Reading a minibinder interface on a 5'(3')-deoxyribonucleotidase

Target, a 5'(3')-deoxyribonucleotidase from Pseudomonadota: MAPKLILLDQDGVLADFEQGVRQLWQQTYEQPLPLAERRHFYLCDDMAPQYHQQLAQIYSSKGFFSSLPPMRHGIAAARRLLEAGHDVRICTSPIQAYHYCVAEKFDWVCQHLGEDWLQRIILAKDKTWVRGDILIDDKPQISGSLIPQWQHWIYDQPYNRSQTKQRRVNWAQPETWSELLQ

Starting binder, 69 residues: MSKLERYKLKKLKEEVLQYVESKGLDGEYPENAIFFNKLASEFGLDDEAYEEAYEFFDELMRELKRKRR

Predicted starting complex, target first:
Amino acid sequence: MAPKLILLDQDGVLADFEQGVRQLWQQTYEQPLPLAERRHFYLCDDMAPQYHQQLAQIYSSKGFFSSLPPMRHGIAAARRLLEAGHDVRICTSPIQAYHYCVAEKFDWVCQHLGEDWLQRIILAKDKTWVRGDILIDDKPQISGSLIPQWQHWIYDQPYNRSQTKQRRVNWAQPETWSELLQ
Amino acid sequence: MSKLERYKLKKLKEEVLQYVESKGLDGEYPENAIFFNKLASEFGLDDEAYEEAYEFFDELMRELKRKRR
């Protein structure tokens, strides 16, 4: 396969944001995250409004983003894509309460992928401004001010399974992405 | 759980306990969680072993909170 510019989202693709929320929620409030079924990309849209302030406290906490568990097989996949000759970038969006988020997203990449990956990070609120051939991202719809040049390959998550038009990727299912390693 | 996974889990629990004890009551949850998740990833635990490891870590963090109260 000819080399591609592959953009990887961080949260929900490489770093397990939802598991991090569940863990810190249980630690902080001493109860399970009150969430029955995932239907929407944003956790708050699947939670009763009474929990929204508590949720915001969780993901704006110091150490939240840097302590996220990795997605199963995600780090290995990112390394294999780079070793296959692709240009691999991490294209990630900071949250509104970004005081710790930006620095900790860099720290997470350094801890799990290594210092030489830090220069591959792209922070963007509007990913349609970012050039690439493929964007692997769990967000169901990625809109912005420009017509994107990348093809959206949707990363498999419960809240995006109604999306049937994008190519679907799951690191644990090699047939969904292994053509990129040829 | 395989014998290899049990060995990994035992070693992980020992290292986590040593780290948390070295931080004492001043150790904050996020710093301990960073260490835990990095170590769990390095050991390459399967899902079952990771869940047991996290239950151990979570209980240890709850014990620290009780001591601080």

The target site combines glutamine-rich helical surface, including Gln23 and Gln27, with loops carrying Glu30, Ser66, Ser67, Pro69 and Arg72. The binder meets it with helices 2 and 3 and nearby loop residues. Nothing here is measured: every structure and outcome is computed. Each variant makes substitutions in the binder and is compared with the running best, initially the starting design.

Does Ile34→Glu/Asp47→Lys weaken or strengthen the binder's grip?

Prediction: It weakens it greatly, leaving no reliable binding pose. Ile34 in helix 2 rests against target Ser66 and Ser67, and Asp47 in helix 3 forms a salt bridge with target Arg72. Either adding charge to a packed spot or facing arginine with lysine could be responsible.

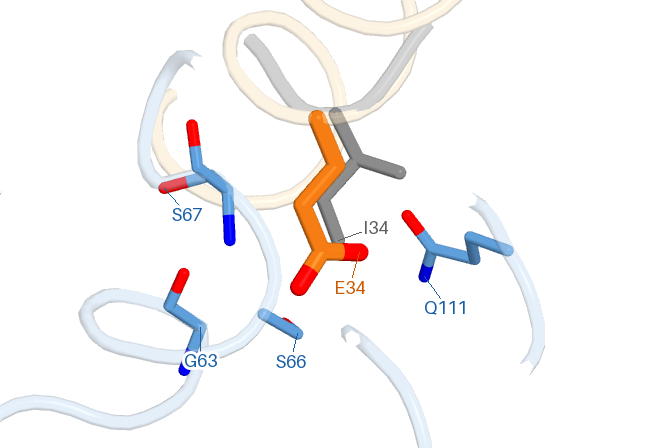
Ile34→Glu overlaid on the earlier pose near target Ser66 and Ser67, with the old side chain gray, the new one orange and target residues blue. Only one of the repeated predictions is pictured each time, with dashes for its possible hydrogen bonds; the description keeps to bonds found in a majority of the models.

What does Tyr29→Glu do to binding?

Prediction: It weakens binding sharply. The helix 2 tyrosine lies against target Leu24 and Gln27, whereas the variant cannot be placed with confidence. A charged carboxylate is probably a poor replacement for a ring beside leucine.

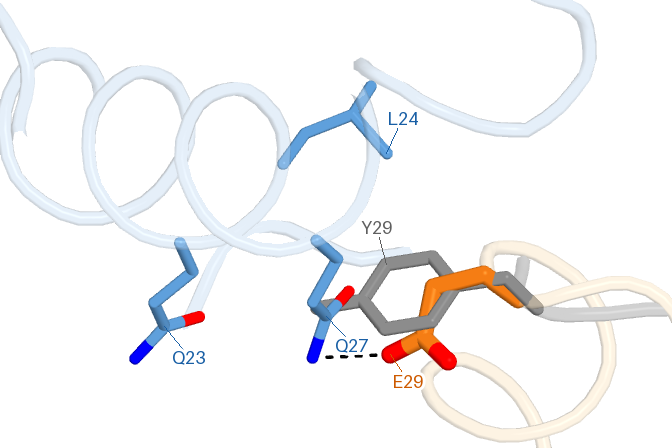
Tyr29→Glu with target Gln23, Leu24 and Gln27.

Is Tyr29→Asn/Ser41→Asn enhancing, neutral or detrimental for affinity?

Prediction: Highly detrimental, with no dependable pose. Asparagine offers little of the ring's surface for target Leu24 and Gln27, while Ser41 in helix 2 only grazes target Pro70 and His112. Losing the ring is a plausible cause, but the two effects cannot be separated.

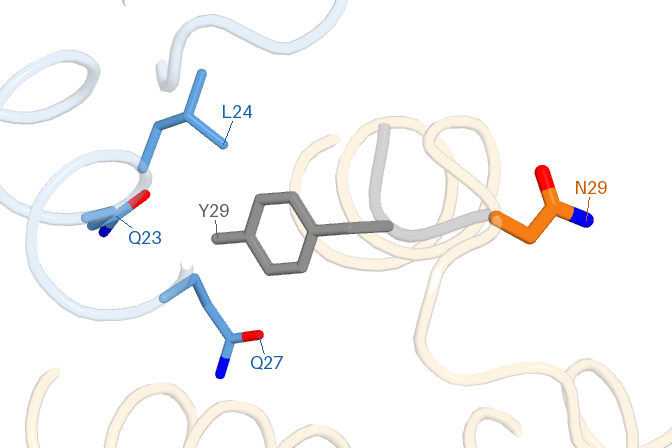
Tyr29→Asn overlaid on the earlier pose near target Gln23, Leu24 and Gln27.

Does Leu45→Ser hurt binding?

Prediction: Yes, badly, and the pose becomes uncertain. This loop residue hydrogen-bonds to target Arg72 through its backbone, which serine also has, so the contact alone does not explain the loss. Leucine may help hold the loop in shape.

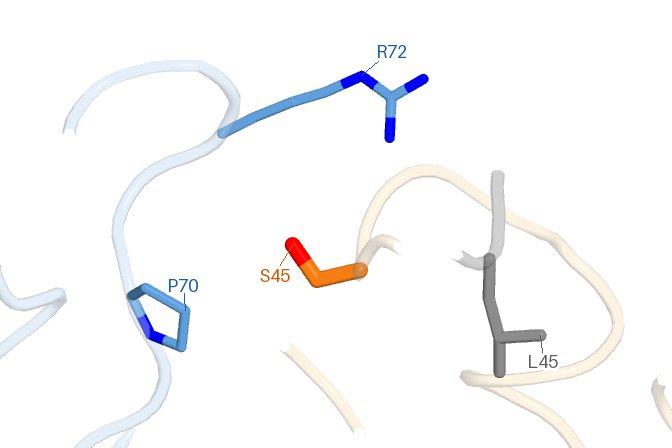
Leu45→Ser overlaid on the earlier pose near target Pro70 and Arg72.

Categorise Asn37→Ser/Asp58→Pro: affinity-enhancing, affinity-reducing or affinity-neutral.

Prediction: Strongly affinity-reducing, with no convincing complex. Asn37 in helix 2 hydrogen-bonds to the backbone of target Ser67 and touches Pro69; Asp58 in helix 3 bonds to target Gln26 and Gln27. Serine may fall short of its partner, and proline may distort the helix.

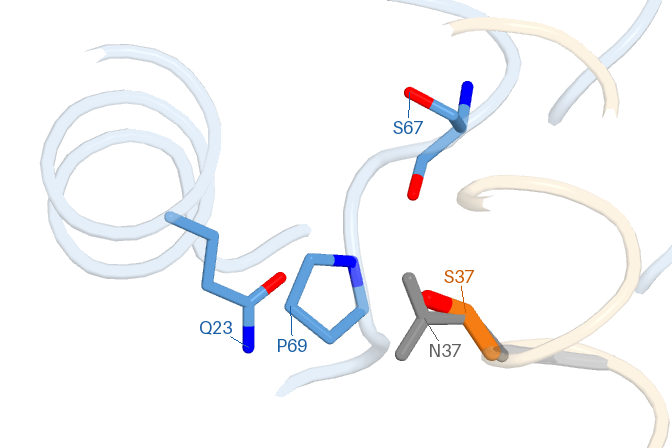
Asn37→Ser overlaid on the earlier pose near target Ser67 and Pro69.

Does Ala33→Val loosen or tighten the grip?

Prediction: It loosens it drastically, and no clear pose remains. Ala33 in helix 2 just brushes target Ser67. Even a light contact may leave little spare room, and branched valine also suits a helix less well.

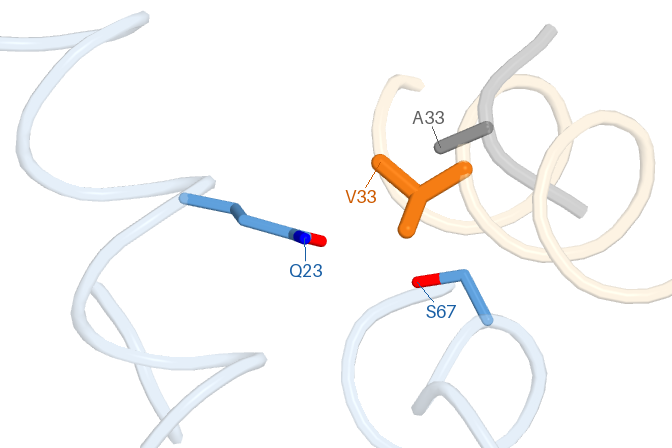
Ala33→Val overlaid on the earlier pose near target Gln23 and Ser67.

What does Ala33→Trp do to binding?

Prediction: It weakens binding severely. With a large indole replacing the methyl beside target Ser67, the binder again has no trustworthy placement. Both results suggest that this position needs to stay small.

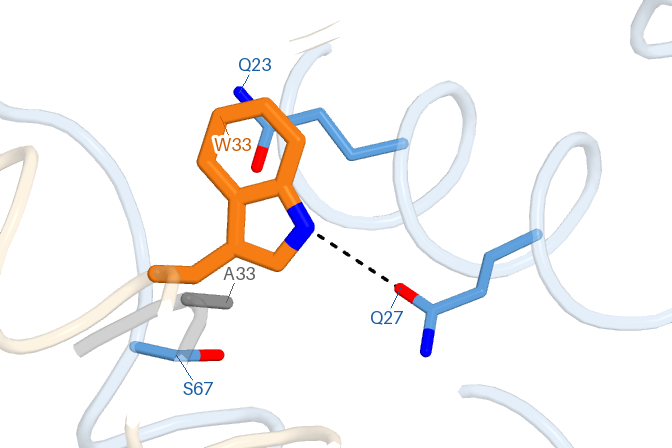
Ala33→Trp with target Gln23, Gln27 and Ser67.

Classify Asn37→Met: enhancing, neutral or detrimental?

Prediction: Very detrimental, with the pose unresolved. Methionine could in principle pack on target Pro69, but it cannot reproduce the amide's hydrogen bond to the target Ser67 backbone. That polar link appears to matter more than extra nonpolar surface.

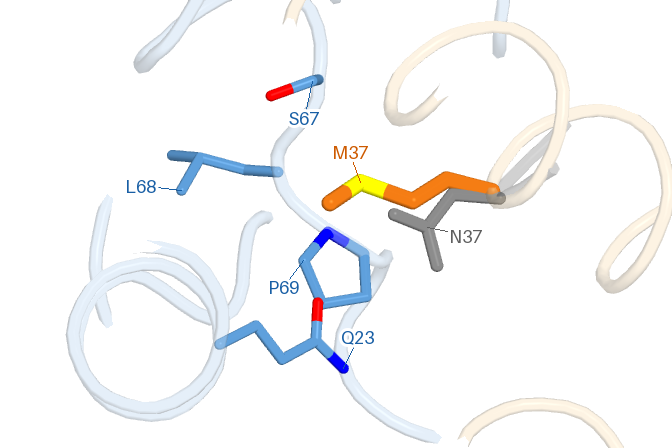
Asn37→Met overlaid on the earlier pose near target Ser67, Leu68 and Pro69.

Does binding suffer with Ser41→Thr?

Prediction: No, it improves, and this variant becomes the running best. Like serine, threonine only skims target Pro70 and His112. Elsewhere, binder Asn37 gains a hydrogen bond to the target Leu68 backbone, Asp47 gains one to target His73, and Tyr54 gains one to target Gln23 as Tyr50 loses its own. The added methyl may subtly reseat the binder.

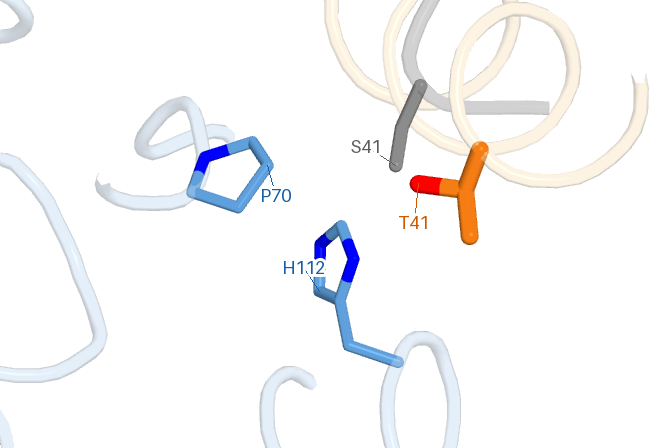
Ser41→Thr with target Pro70 and His112.

Is Leu45→Val/Tyr50→Lys affinity-enhancing, affinity-reducing or affinity-neutral?

Prediction: Heavily affinity-reducing, without a credible pose. Both original residues meet target Arg72, Leu45 through its backbone and Tyr50 by packing from helix 3. Lysine could repel the arginine, or valine could reshape the loop; neither is isolated here.

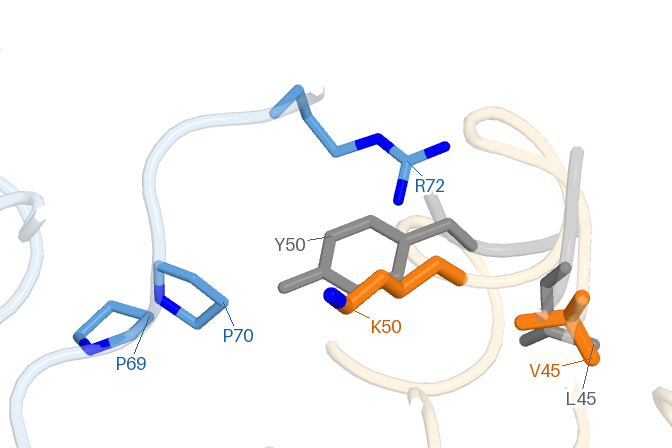
Leu45→Val/Tyr50→Lys overlaid on the earlier pose near target Pro69, Pro70 and Arg72.

Does Tyr29→Phe weaken or strengthen the grip?

Prediction: It weakens it greatly, and the binder loses its defined placement. In the running best, Tyr29 packs against target Gln23, Leu24 and Gln27. Phenylalanine keeps the ring and drops only the hydroxyl, so these contacts offer no clear explanation.

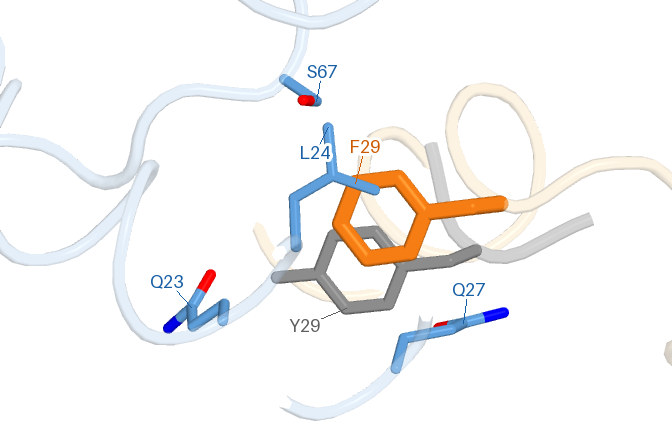
Tyr29→Phe with target Gln23, Leu24, Gln27 and Ser67.

What does Asp47→Glu/Phe57→Leu do to binding?

Prediction: It weakens binding sharply, leaving the pose in doubt. Asp47 pairs with target Arg72 and hydrogen-bonds to His73, while Phe57 in helix 3 has no lasting target contact. The longer acid might misalign those bonds, or leucine might disturb the binder's own packing.

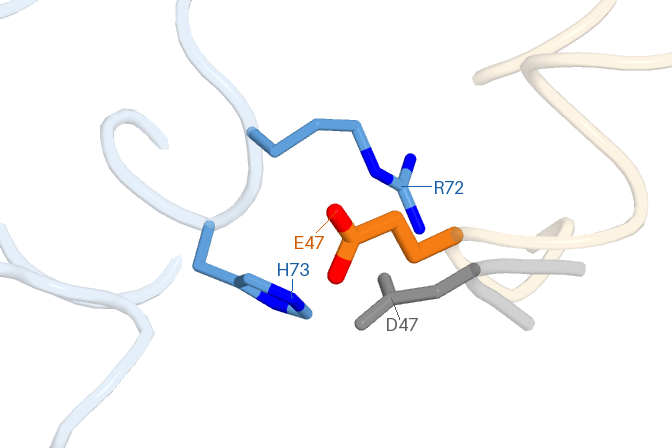
Asp47→Glu overlaid on the earlier pose near target Arg72 and His73.

Classify Tyr54→Lys: enhancing, neutral or detrimental?

Prediction: Strongly detrimental, with no settled complex. Tyr54 in helix 3 hydrogen-bonds to target Gln19 and Gln23 and leans on the latter. Lysine can donate hydrogen bonds too, so its positive charge or flexibility may be the difficulty.

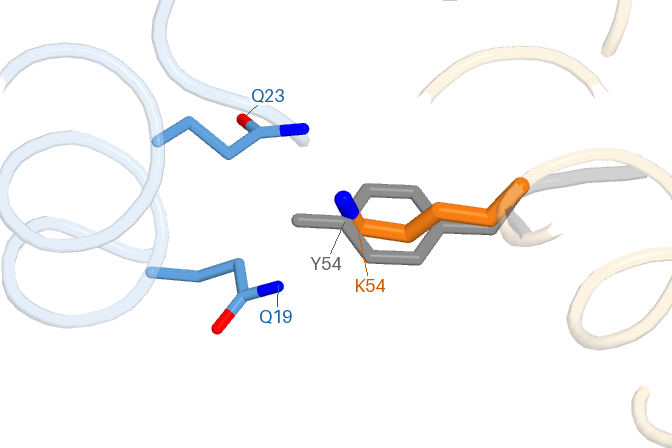
Tyr54→Lys overlaid on the earlier pose near target Gln19 and Gln23.

Does Asn37→Ser on its own hurt binding?

Prediction: Yes, severely, and no firm pose emerges. Asn37 now bonds to the backbones of target Ser67 and Leu68 and touches Pro70. With serine too short and methionine nonpolar, the position seems to need both the reach and the polarity of the amide.

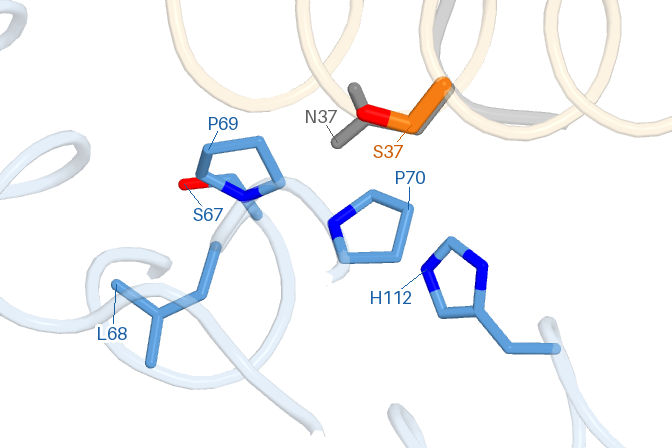
Asn37→Ser with target Ser67, Leu68, Pro69 and Pro70.

Categorise Ile34→Leu/Lys65→Tyr: affinity-enhancing, affinity-reducing or affinity-neutral.

Prediction: Greatly affinity-reducing, with no reliable placement. Ile34 fits against target Ser66 and Ser67, while Lys65 in helix 3 bonds to the target Gln27 backbone and lies against Glu30. The altered branching could matter, as could removing a positive charge beside an acid.

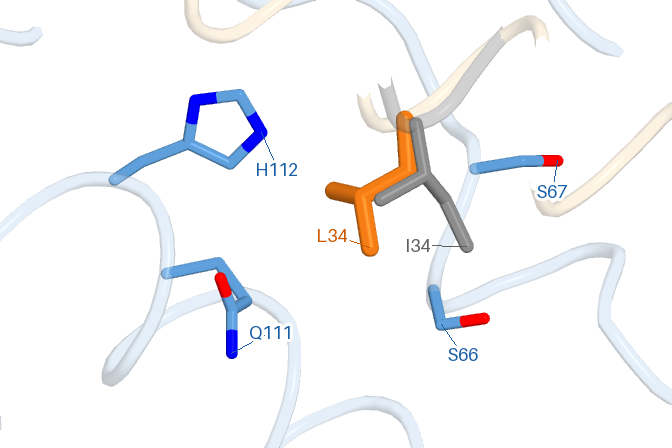
Ile34→Leu with target Ser66, Ser67, Gln111 and His112.

Does Ile34→Met loosen or tighten the grip?

Prediction: It loosens it, though a pose survives. Methionine keeps target Ser66 but trades Ser67 for Gln111, which binder Lys38 also picks up. The hydrogen bonds from binder Asn37, Asp47 and Tyr54 to target Leu68, His73 and Gln23, respectively, disappear. Compact isoleucine probably seats the helix better.

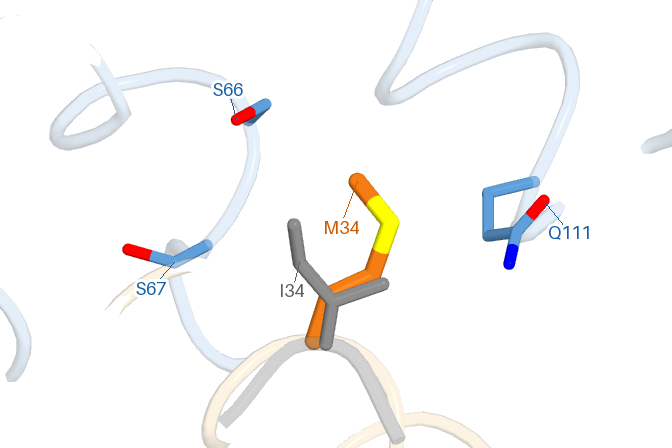
Ile34→Met with target Ser66, Ser67 and Gln111.

What does Asp58→Met do to binding?

Prediction: It strengthens binding, and Met58 joins Thr41 in the running best. Asp58 has by now lost steady contact with the target, whereas methionine packs against target Gln23. Binder Lys65 gains a bond to the target Thr28 backbone, although Asp47 loses its bond to target His73. Glutamine's methylene groups likely give this flexible, helix-friendly side chain a useful surface.

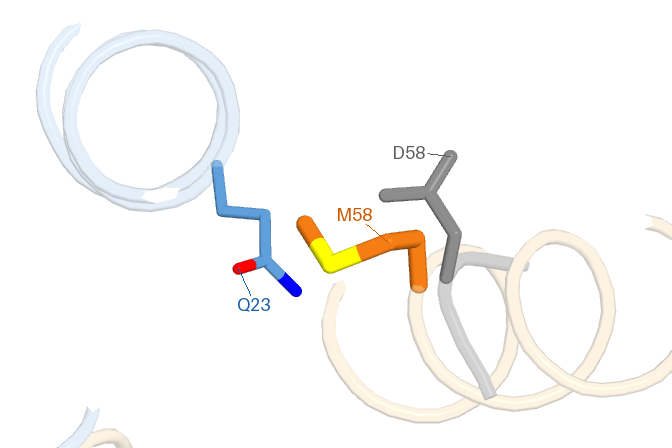
Asp58→Met with target Gln23.

Is Tyr29→Phe/Tyr54→Thr enhancing, neutral or detrimental?

Prediction: Enhancing, and both substitutions are kept. Phe29 retains the packing on target Gln23, Leu24 and Gln27 but gives up the tyrosine's hydrogen bond to Gln23. Thr54 only grazes target Gln19 and Gln23, losing the bond to Gln19. These contacts do not explain the gain, and neither substitution can claim it alone. Since Phe29 fares badly earlier, its effect appears to depend on Thr54, Met58 or both.

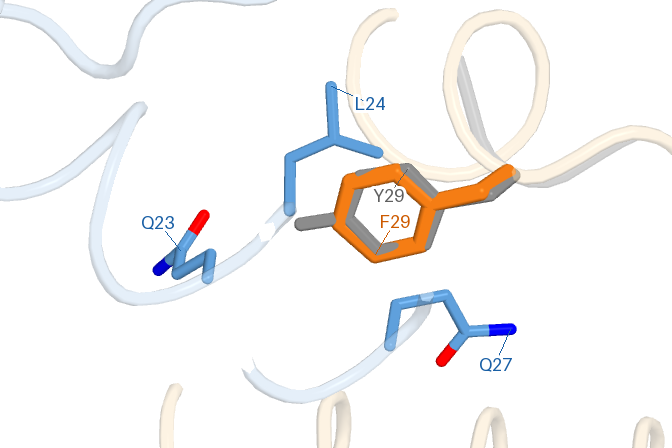
Tyr29→Phe with target Gln23, Leu24 and Gln27.

The best design overall carries Tyr29→Phe/Ser41→Thr/Tyr54→Thr/Asp58→Met. It is predicted to bind far better than the start, with a confidently modelled interface.

Final binder: MSKLERYKLKKLKEEVLQYVESKGLDGEFPENAIFFNKLATEFGLDDEAYEEATEFFMELMRELKRKRR

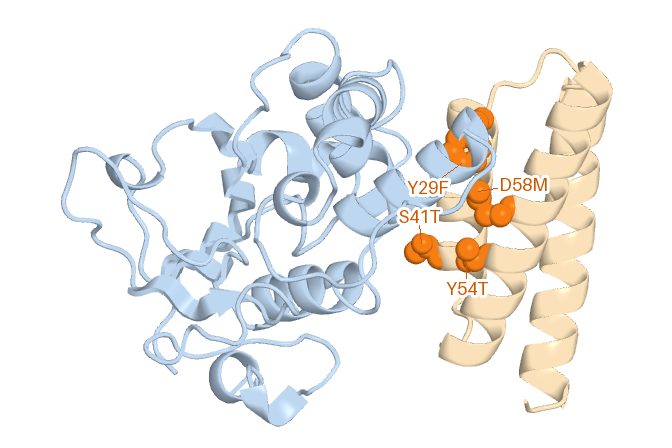
The final complex, with the target pale blue, the binder pale orange and side chains that differ from the start as orange spheres.

On the target's helical face, the predictions favor an aromatic ring at binder position 29 against Gln23, Leu24 and Gln27, and methionine at 58 against Gln23 and Gln26. Phenylalanine at 29 is favored only in the company of binder Thr54 and Met58.

Along the target loop from Gly63 to Pro70, they favor close fit: binder Pro30 on Gly63, a small Ala33, a branched Ile34 on the two serines, the Asn37 amide bonded to the backbone, and Thr41 at the edge. Complementary charges flank the site. Binder Asp47 meets target Arg72, supported by Leu45 and Tyr50, while binder Lys65 and Arg69 meet target Glu30, although these charged positions are never varied alone.

The predictions argue against bulk at binder position 33, methionine at 34, glutamate at 29, lysine at 54, and replacing Asn37 or Leu45. Even conservative substitutions need judging in the context of their neighbours.